# A helical minibinder on a bacterial glycosyl transferase

## The site

The target is a bacterial glycosyl transferase, or possibly one domain of it. The chosen site is a largely helical surface, rich in exposed aromatic and aliphatic side chains but dotted with lysines, a histidine and amide groups. It poses a double problem: a binder must cover greasy surface closely while still giving the polar groups suitable partners.

Target sequence: MSFQKVDIFSIPYAVVNYDSAALEIIEQAKNKTSYAVYALPVHGVVENKQNPSFAEAVKKADMIVPDGQPIRWAMNNFHKVGLKDRVYGPLLTLRVLAEANDLGLNVYVYGGATEETLEKFVAFIQNHYPNVKICGKYREDKPDDNTLTPEMVNDAGTHILLVGRGCPKQEIWVASNKGKINAVMMAVGAAFAFHAGTIKQAPKWMQKNGLEWLYRLIQEPKRLFKRYFTTNSYFIWLVIQYKLFGKK

Starting binder sequence, 89 residues: SRKREKRKKIKAILREVHDYLKENGAFADDPEFQDTEFDKELDAILAAIDGFDETLSEEEMESKLDALEAMEDFVVGGGSFEAFEAALN

Backbone model:
């Protein structure tokens, strides 16, 4: 399966929604393809302009989803692609885990600034997706001692590796392991803390009907888009450059 | 020389927007971005705009100037986001 990509400030964003992104990720996971998935908001655009190592990591990605409403807005306005919503990394993770649960896939969890965060996120996955096989977990190491190896991930029979080390470290780490790790690698650090215990609960009837992810989508206020867009001065500056020079 | 005058106005708007964003913007959201790098970006863009006299028609130059005026109004003058969005297209 393929998807359209459009350029937003030198980042080839995928024209996808939660369903189409998750289905592609699951297809690659079943084949144990070495496959890099990033979820990049405006901060990722800034990093791409200012961090050469991150820019190299962006070149190695297979799928980069529009993780922010300003990114969705830019994709629709620059390229007229008609996206109905952003693809937010924590929610994409839930959508992927739902599919992985249906298939009994092996999930490796790498990250978390503390053992507590890692354990809570793993417990969240086990409680909500009991058919997912947690084939390994590995805490984010302290500086300069990252010891999770491709062999550890591959020997575990991993289909999906969830990477939570924060931007830009997680994307750079994933890129350095393309071709070495035979799994889908999702750089989704925000999902770890987000799901570890600070989430507002949907009404019980929505939870019983599997609608918690939809509840979260409805909770996103449109007024926050304007506030977020206007407070990100560098992104506004880049949009003005786009009007003057086109893509660059 | 009408293109030259419009080009000068485009450069003046960019300087004003740059200075406003530098003084009032949320660059604290990107702690690795330095003030001097933002100044260098402005200089490069202003230099690239010097080429507009050779690459753009007068009509194209006027269109860019009109768009920038609307975008400046949003950034520094209380203009609407809807007008900013319209200027992009």
């Amino acid at each position: 399966m393929s998807f359209q990509k459009v350029d937003i400030f030198s980042i080839p964003y995928a024209v996808v929604n939660y369903d189409s992104a998750a289905l592609e990720i699951i297809e690659q996971a079943k084949n144990k393809t070495s496959y890099a998935v990033y979820a990049l908001p405006v901060h990722g655009v800034v990093e791409n302009k200012q961090n050469p190592s991150f820019a190299e990591a962006v070149k190695k990605a297979d799928m980069i989803v529009p993780d922010g409403q300003p990114i969705r807005w830019a994709m629709n306005n620059f390229h007229k692609v008609g996206l109905k919503d952003r693809v937010y990394g924590p929610l994409l993770t839930l959508r992927v885990l739902a599919e992985a649960n249906d298939l009994g896939l092996n999930v490796y969890v790498y990250g978390g600034a503390t053992e507590e965060t890692l354990e809570k996120f793993v417990a969240f996955i086990q409680n909500h997706y009991p058919n997912v096989k947690i084939c390994g977990k590995y805490r984010e190491d302290k500086p300069d001692d990252n010891t999770l190896t491709p062999e550890m991930v591959n020997d575990a029979g991993t289909h999906i590796l969830l990477v939570g080390r924060g931007c830009p470290k997680q994307e750079i780490w994933v890129a350095s392991n393309k071709g070495k790790i035979n799994a889908v690698m999702m750089a989704v650090g925000a999902a770890f803390a987000f799901h570890a215990g600070t989430i507002k609960q949907a009404p019980k009837w929505m939870q019983k009907n599997g609608l918690e992810w939809l509840y979260r989508l409805i909770q996103e206020p449109k007024r926050l888009f304007k506030r977020y867009f206007t407070t990100n001065s560098y992104f506004i500056w880049l949009v003005i450059q786009y009007k003057l020079f086109g893509k660059k | 020389s009408r293109k030259r005058e419009k080009r000068k106005k485009i450069k003046a708007i960019l300087r004003e927007v740059h200075d406003y964003l530098k003084e009032n913007g949320a660059f604290a959201d990107d702690p690795e971005f330095q003030d001097t790098e933002f100044d260098k970006e402005l200089d490069a863009i202003l230099a690239a705009i010097d080429g507009f006299d050779e690459t753009l028609s007068e009509e194209e130059m006027e269109s860019k100037l009109d768009a920038l005026e609307a975008m400046e109004d949003f950034v520094v003058g209380g203009g609407s986001f809807e007008a900013f969005e319209a200027a992009l297209n």

No laboratory measurements entered this work; structures and binding effects alike are computational predictions.

In the starting model, binder helices 1 and 2 enclosed target W237, with L14, V17, H18, L21, F38 and L42 all against it. Binder I45, A48, I49 and F52 lay along target F245. Helix 3 covered L244 and K243, helix 4 reached W73 and F229, and the loop around A26 and F27 met T231, S233 and Y234. One blemish was visible: binder E32 sat near target E47, two like charges.

## Binder helices 2 to 4 over the aromatic patch

The first design combined E41M on helix 2 with L68A on helix 3. With both installed, the binder was predicted to prove far inferior, so the template stayed as it was. E41 had hydrogen-bonded to target Y234 and W237, and L68 had packed on L244. The model gave no trustworthy placement for the new side chains. Methionine cannot replace the carboxylate's hydrogen bonds, which may have contributed, but the two changes were not separated.

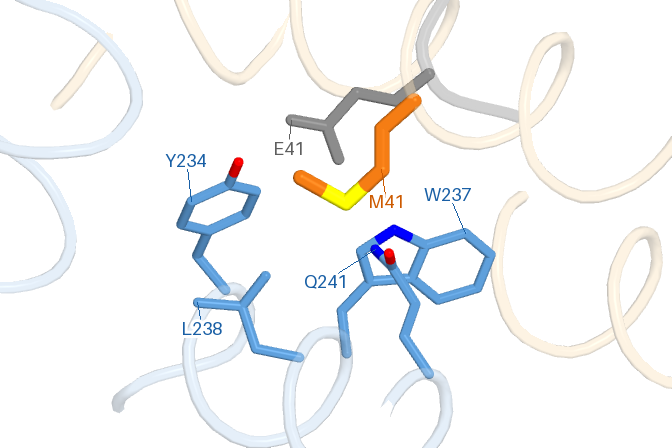
E41M, with the old side chain in gray and the new one in orange, laid onto the earlier pose beside target residues Y234, W237, L238 and Q241 in blue. Throughout, dashed lines are the polar contacts of just the one model drawn; the description keeps to bonds found in a majority of the models.

The second design carried E32Q on helix 2 and K64Q on helix 3. Toward the target, this variant was predicted to be much the weaker binder, and neither substitution was kept. E32Q removed the like charge near target E47, while K64 had hydrogen-bonded to the backbone of K243 and L244 and packed on L244. Glutamine is still polar, so the old contacts alone do not explain so large a predicted loss, and the new pose was too uncertain to help.

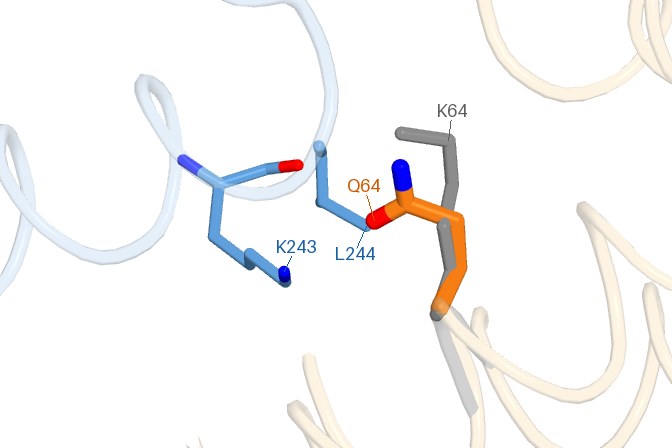
K64Q laid onto the earlier pose, with target residues K243 and L244.

Next came F38W on helix 2 and F84Y on helix 4. With these applied, binding to the target was presumably reduced, and by a wide margin; the template was retained. F38 had packed on W237, and F84 on F229, I236 and V239. No reliable new interface emerged. Tyrosine would bring a hydroxyl to a mostly nonpolar pocket, a possible cost, though the bulkier tryptophan could equally have been responsible.

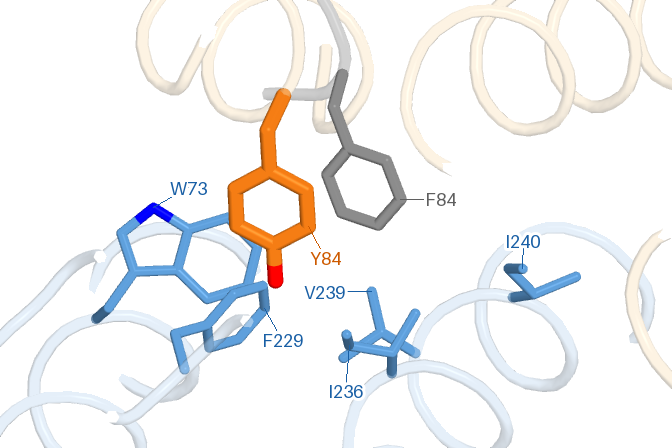
F84Y laid onto the earlier pose, with target residues W73, F229, I236, V239 and I240.

The following design held three substitutions: A26G in the loop, and F38Y and A48T on helix 2. With them installed, the binder was predicted to prove greatly inferior, and the template did not change. A26 had touched T231 and made a backbone hydrogen bond to S233; F38 had covered W237; A48 had rested on F245. Their replacements could not be placed with confidence. Two of the three added a hydroxyl beside an aromatic target residue, which may have been unfavorable.

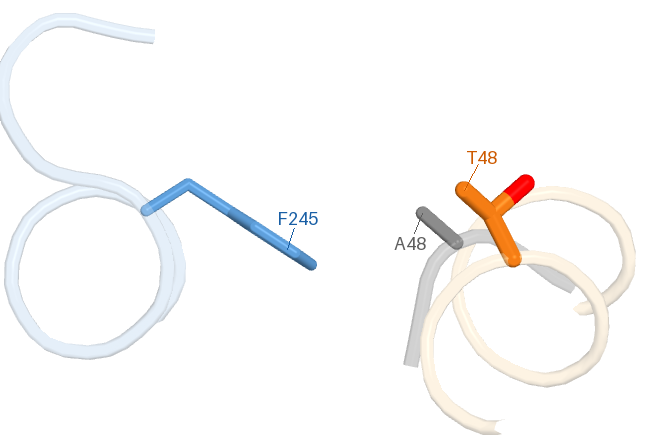
A48T laid onto the earlier pose, with target residue F245.

## The binder loop and its neighbors

This design joined L21V, near the end of helix 1, to A26P in the loop. Toward the target, the variant was predicted to be the stronger binder, and both substitutions entered the template. V21 kept S233 and exchanged W237 for Y234. P26 gave up T231 and the backbone hydrogen bond to S233, but packed on V46 and Y234. Nearby, binder E32 no longer crowded target E47. Proline's larger nonpolar surface may suit this spot better than alanine's, although L21V shares any credit.

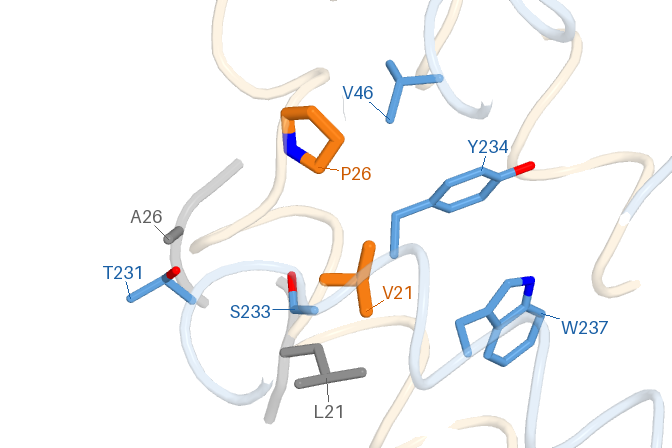
L21V and A26P, with target residues V46, T231, S233, Y234 and W237.

I45V on helix 2 was then paired with E72Y on helix 3. With this pair applied, binding to the target was presumably enhanced, and the template took up both. V45 still packed on Q241 and F245 but lost the W237 contact its longer predecessor had made. Neither E72 nor Y72 held a steady target contact. Elsewhere I49 gained packing on F245 while L68 lost L244. These contacts do not account for the predicted gain.

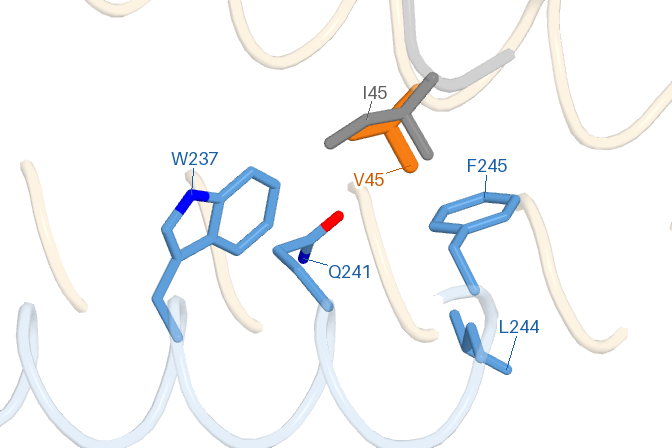
I45V, with target residues W237, Q241, L244 and F245.

F27Y in the loop came with M61L on helix 3. With both installed, the binder was predicted to prove inferior, and the template remained unchanged. F27 had packed on Q50 and Y234; Y27 packed on V46 and Q50 and hydrogen-bonded to E47, leaving Y234 behind. Position 61 had no steady target contact in either version. Losing one aromatic neighbor may have outweighed gaining a polar one, but M61L was present too.

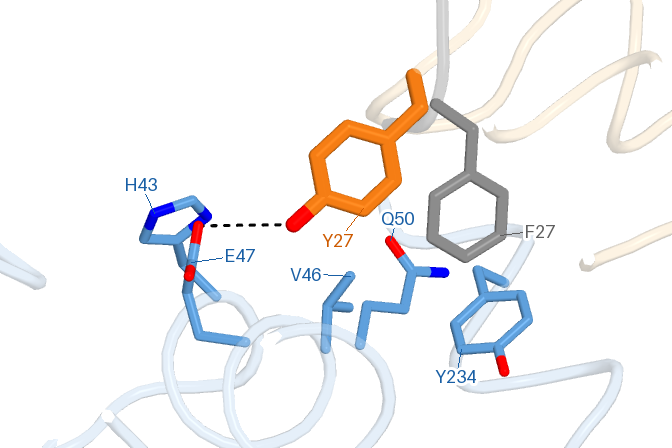
F27Y beside target residues H43, V46, E47, Q50 and Y234.

F27Y was also built with two helix 2 substitutions, E37I and F52Q. Toward the target, this variant was predicted to be the stronger binder, and all three changes were carried forward. The pose shifted. Y27 now hydrogen-bonded to H43 and packed on H43, V46 and Y234; I37 packed on K49, where E37 had made no steady contact; Q52 lost the packing on F245 that F52 had provided. F33 gained V46 and Y234, whereas V17 lost W237 and I240. A tyrosine can meet both polar and aromatic neighbors, and here it kept Y234. The benefit evidently depends on context, and none of the three can be credited alone.

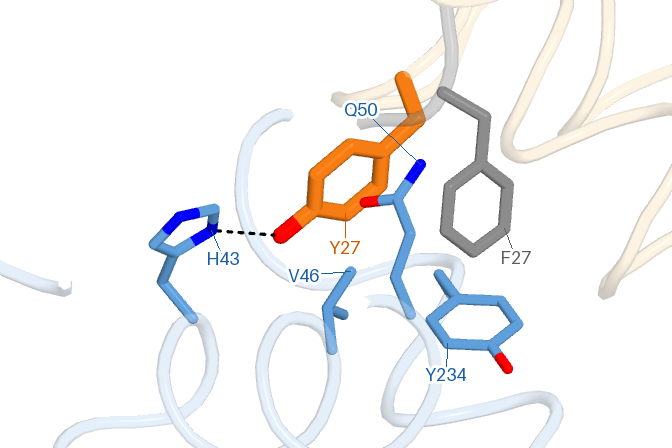
F27Y in the shifted pose, with target residues H43, V46, Q50 and Y234.

## Binder helices 1 and 2, and the loop between them

F33V and I37W were tried together on helix 2. With the pair applied, binding to the target was presumably reduced, and strongly; the template was kept. F33 had packed on V46, Q50 and Y234, and I37 on K49. The replacements had no dependable position in the model. Valine is smaller and lacks an aromatic ring, so it may have covered Y234 poorly, though the large tryptophan next door confuses the reading.

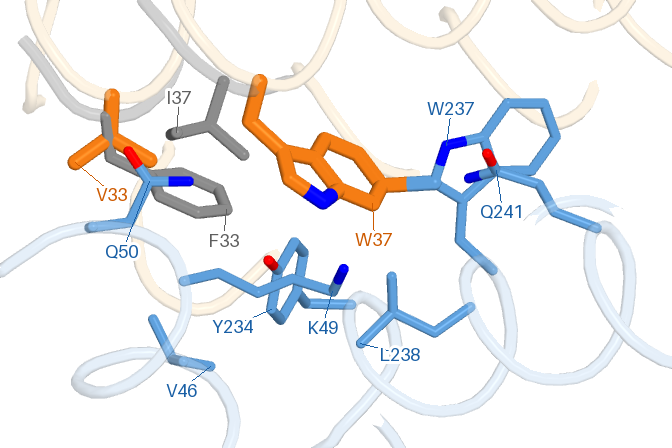
F33V and I37W, with target residues V46, K49, Q50, Y234, W237, L238 and Q241.

L14V on helix 1 was combined with G79W in the loop before helix 4. With these installed, the binder was predicted to prove far inferior, and neither was adopted. L14 had packed on W237 and F245; G79 had no steady target contact. Since the variant's interface was not resolved, its new contacts cannot be read. Valine's shorter side chain may fill less of the space between the two aromatics, but G79W could also have done the damage.

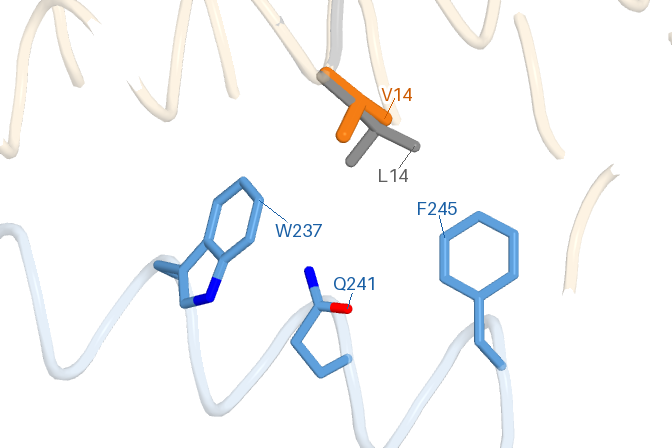
L14V laid onto the earlier pose, with target residues W237, Q241 and F245.

Three substitutions came next: P26A and Y27F in the loop, and V45N on helix 2. Toward the target, the variant was predicted to be much the weaker binder, so the template stood. A26 made only a slight touch on S233, where P26 had packed on T231. F27 kept V46 and Y234 but lost H43 altogether, including its hydrogen bond. N45 kept F245 and lost Q241. The missing polar contact to H43 is a plausible part of the cost, not an isolated one.

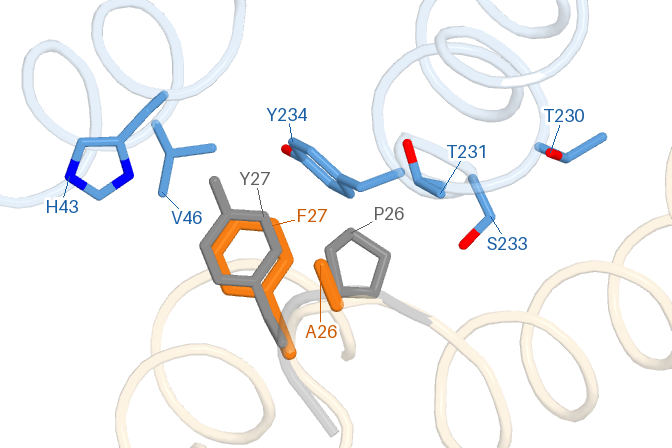
P26A and Y27F, with target residues H43, V46, T230, T231, S233 and Y234.

Another triple followed: L14Y on helix 1, Y27V in the loop and F74A on helix 3. With all three applied, binding to the target was presumably reduced by a large amount, and none was retained. Y14 looked well engaged, packing on W237, I240 and L244 and hydrogen-bonding to the backbone of Q241. V27, however, only grazed V46, and A74 only grazed I236, where F74 had packed on F229 and I236. The two shrunken side chains may explain more of the loss than L14Y does.

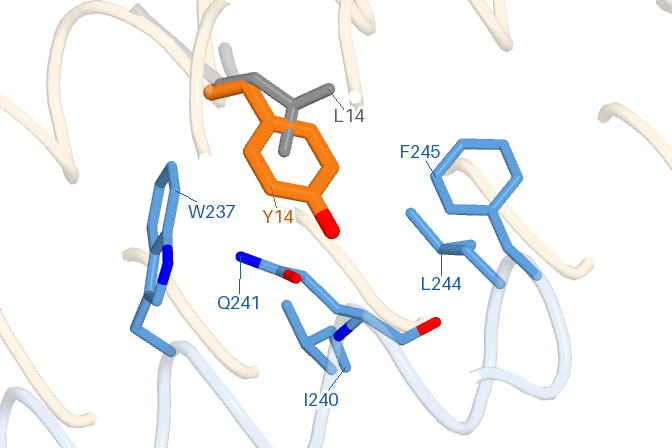
L14Y, with target residues W237, I240, Q241, L244 and F245.

Helix 2 then received E41S, L42I and A44S. With these installed, the binder was predicted to prove markedly inferior, and the template was left alone. E41 had formed a salt bridge with K49 and hydrogen bonds to Y234 and W237; S41 kept only the bond to W237. I42 packed on W237 just as L42 had, and S44 gained a hydrogen bond to K247. Losing the negative charge opposite K49 is the likeliest cost visible in the contacts.

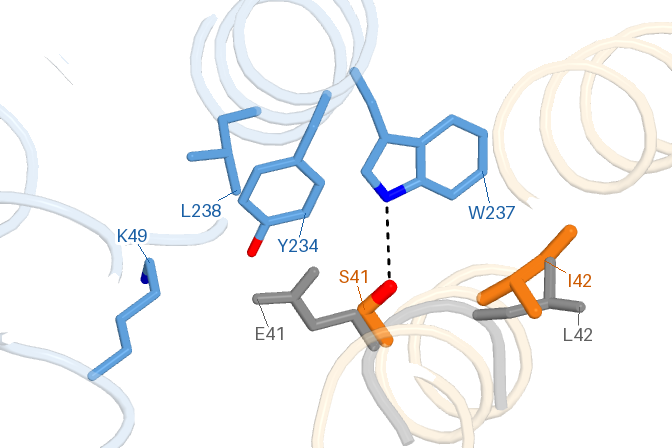
E41S and L42I, with target residues K49, Y234, W237 and L238.

## The loop and binder helix 3

Y27G in the loop was paired with M71L on helix 3. Toward the target, this variant was predicted to be far the weaker binder, and the template was unaltered. Y27 had bonded to H43 and packed on H43, V46 and Y234; M71 had packed on I240. The modelled complex was too uncertain to show what replaced them. Glycine has no side chain to offer these partners, which probably hurt, whatever M71L added.

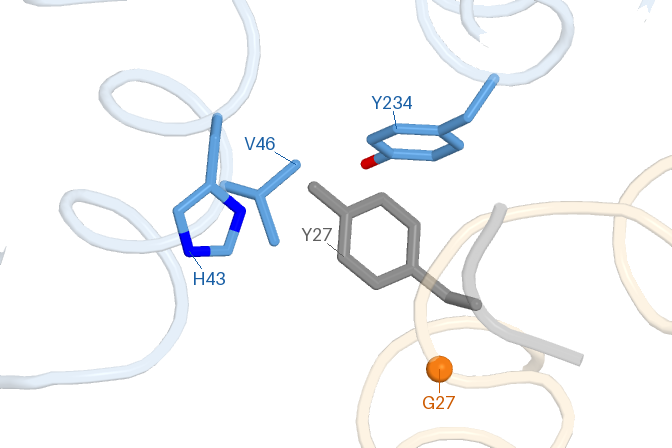
Y27G laid onto the earlier pose, with target residues H43, V46 and Y234.

I49Y on helix 2 and L68W on helix 3 enlarged two neighbors of target F245. With both applied, binding to the target was presumably reduced, again substantially, and neither was carried forward. I49 had packed on F245, and L68 on L244 and F245. No settled arrangement of the larger rings was found. The added bulk may not have fitted there, but which ring mattered more is unknown.

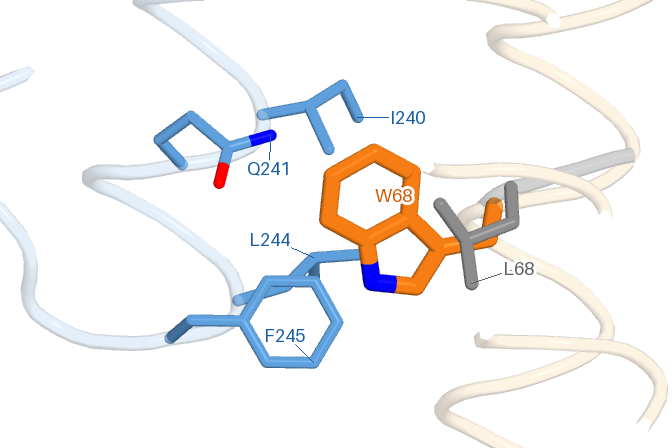
L68W laid onto the earlier pose, with target residues I240, Q241, L244 and F245.

Helix 3 next took A67S and V76L. With them installed, the binder was predicted to prove far inferior, and the template persisted. A67 had packed on L244; S67 packed on K243 instead. Position 76 lacked a steady target contact before and after. L14 moved from W237 and F245 to L244, and L68 lost L244. A polar serine may suit the leucine less well than alanine, though V76L was not tested separately.

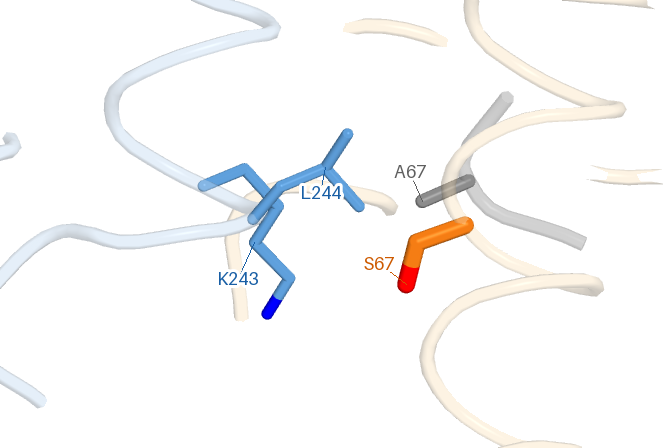
A67S, with target residues K243 and L244.

## Binder helices 2 and 4 at the aromatic residues

G25I in the loop was joined to F38M on helix 2. Toward the target, the variant was predicted to be much the weaker binder, and the template was not updated. I25 gained packing on Y234, where G25 had only brushed S233. M38 kept Y234 but lost W237. E41 also lost its hydrogen bond to W237, and I37 its contact with K49. Methionine lacks phenylalanine's aromatic ring, a possible reason for the poorer fit at W237.

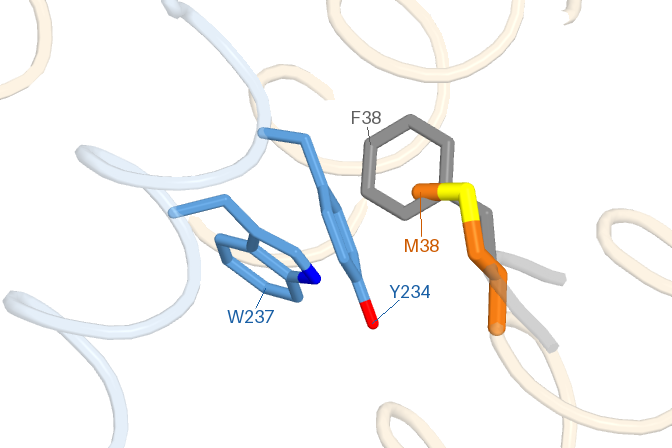
F38M, with target residues Y234 and W237.

I49M on helix 2 was combined with L88W on helix 4. With this pair applied, binding to the target was presumably reduced, and the template was kept. M49 still packed on F245. W88 left W73 for V239 and K243, while F84 moved onto W73. L14 lost W237, L68 lost F245 and F74 lost I236. The larger ring at 88 may have disturbed the neighboring packing, but I49M cannot be excluded.

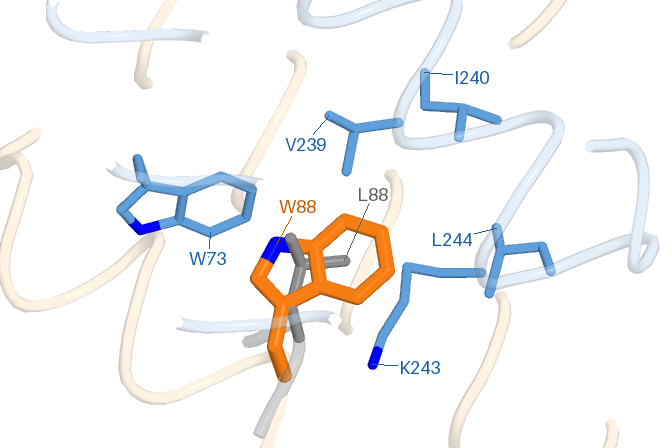
L88W, with target residues W73, V239, I240, K243 and L244.

## The assembled interface

The overall best was the template formed when F27Y, E37I and F52Q joined L21V, A26P, I45V and E72Y. It was predicted to bind far better than the starting design, through a confidently modelled interface.

Best binder sequence: SRKREKRKKIKAILREVHDYVKENGPYADDPEFQDTIFDKELDAVLAAIDGQDETLSEEEMESKLDALEAMYDFVVGGGSFEAFEAALN

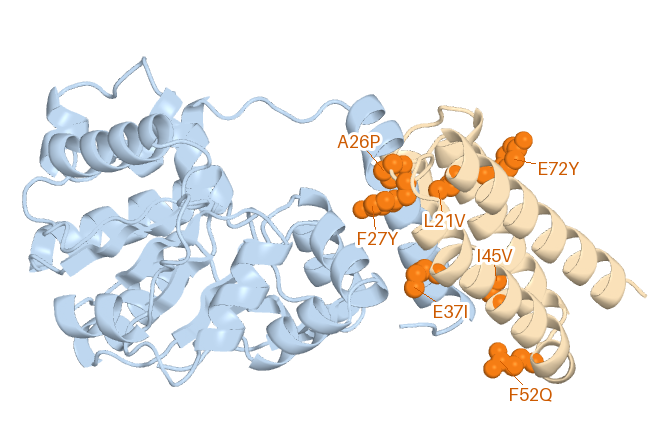
The whole complex, with the target in pale blue, the binder in pale orange and the side chains that differ from the start as orange spheres.

## What this target wants from a binder

The predictions favor close nonpolar cover over target Y234, W237, L244 and F245. Binder L14, F38 and L42 serve W237, and V45, I49 and L68 serve F245. At 38, tryptophan, tyrosine and methionine all appeared in losing designs, so phenylalanine is the safest choice. L14 and I49 likewise outlasted both smaller or differently shaped and aromatic replacements, always with other changes present. At 67, small and nonpolar is favored beside L244.

Polar groups matter where they have partners. An acid at 41 is favored because it can pair with K49 and hydrogen-bond to Y234 and W237; methionine and serine both fell in losing combinations. K64 reaches the backbone near L244, and its one replacement also lost.

In the loop, proline at 26 is favored over alanine or glycine. Tyrosine at 27 seems best when it can reach H43 and Y234 together, yet the same residue lost in another setting. F33 supports this region against V46, Q50 and Y234.

The things to avoid are stripping away aromatic cover, adding bulk around F245 without room for it, and discarding the charge opposite K49. Contact counting is not enough: I45V and F52Q each gave up a contact within winning designs. Since nearly every substitution traveled with others, these are leanings to test one at a time, not settled rules.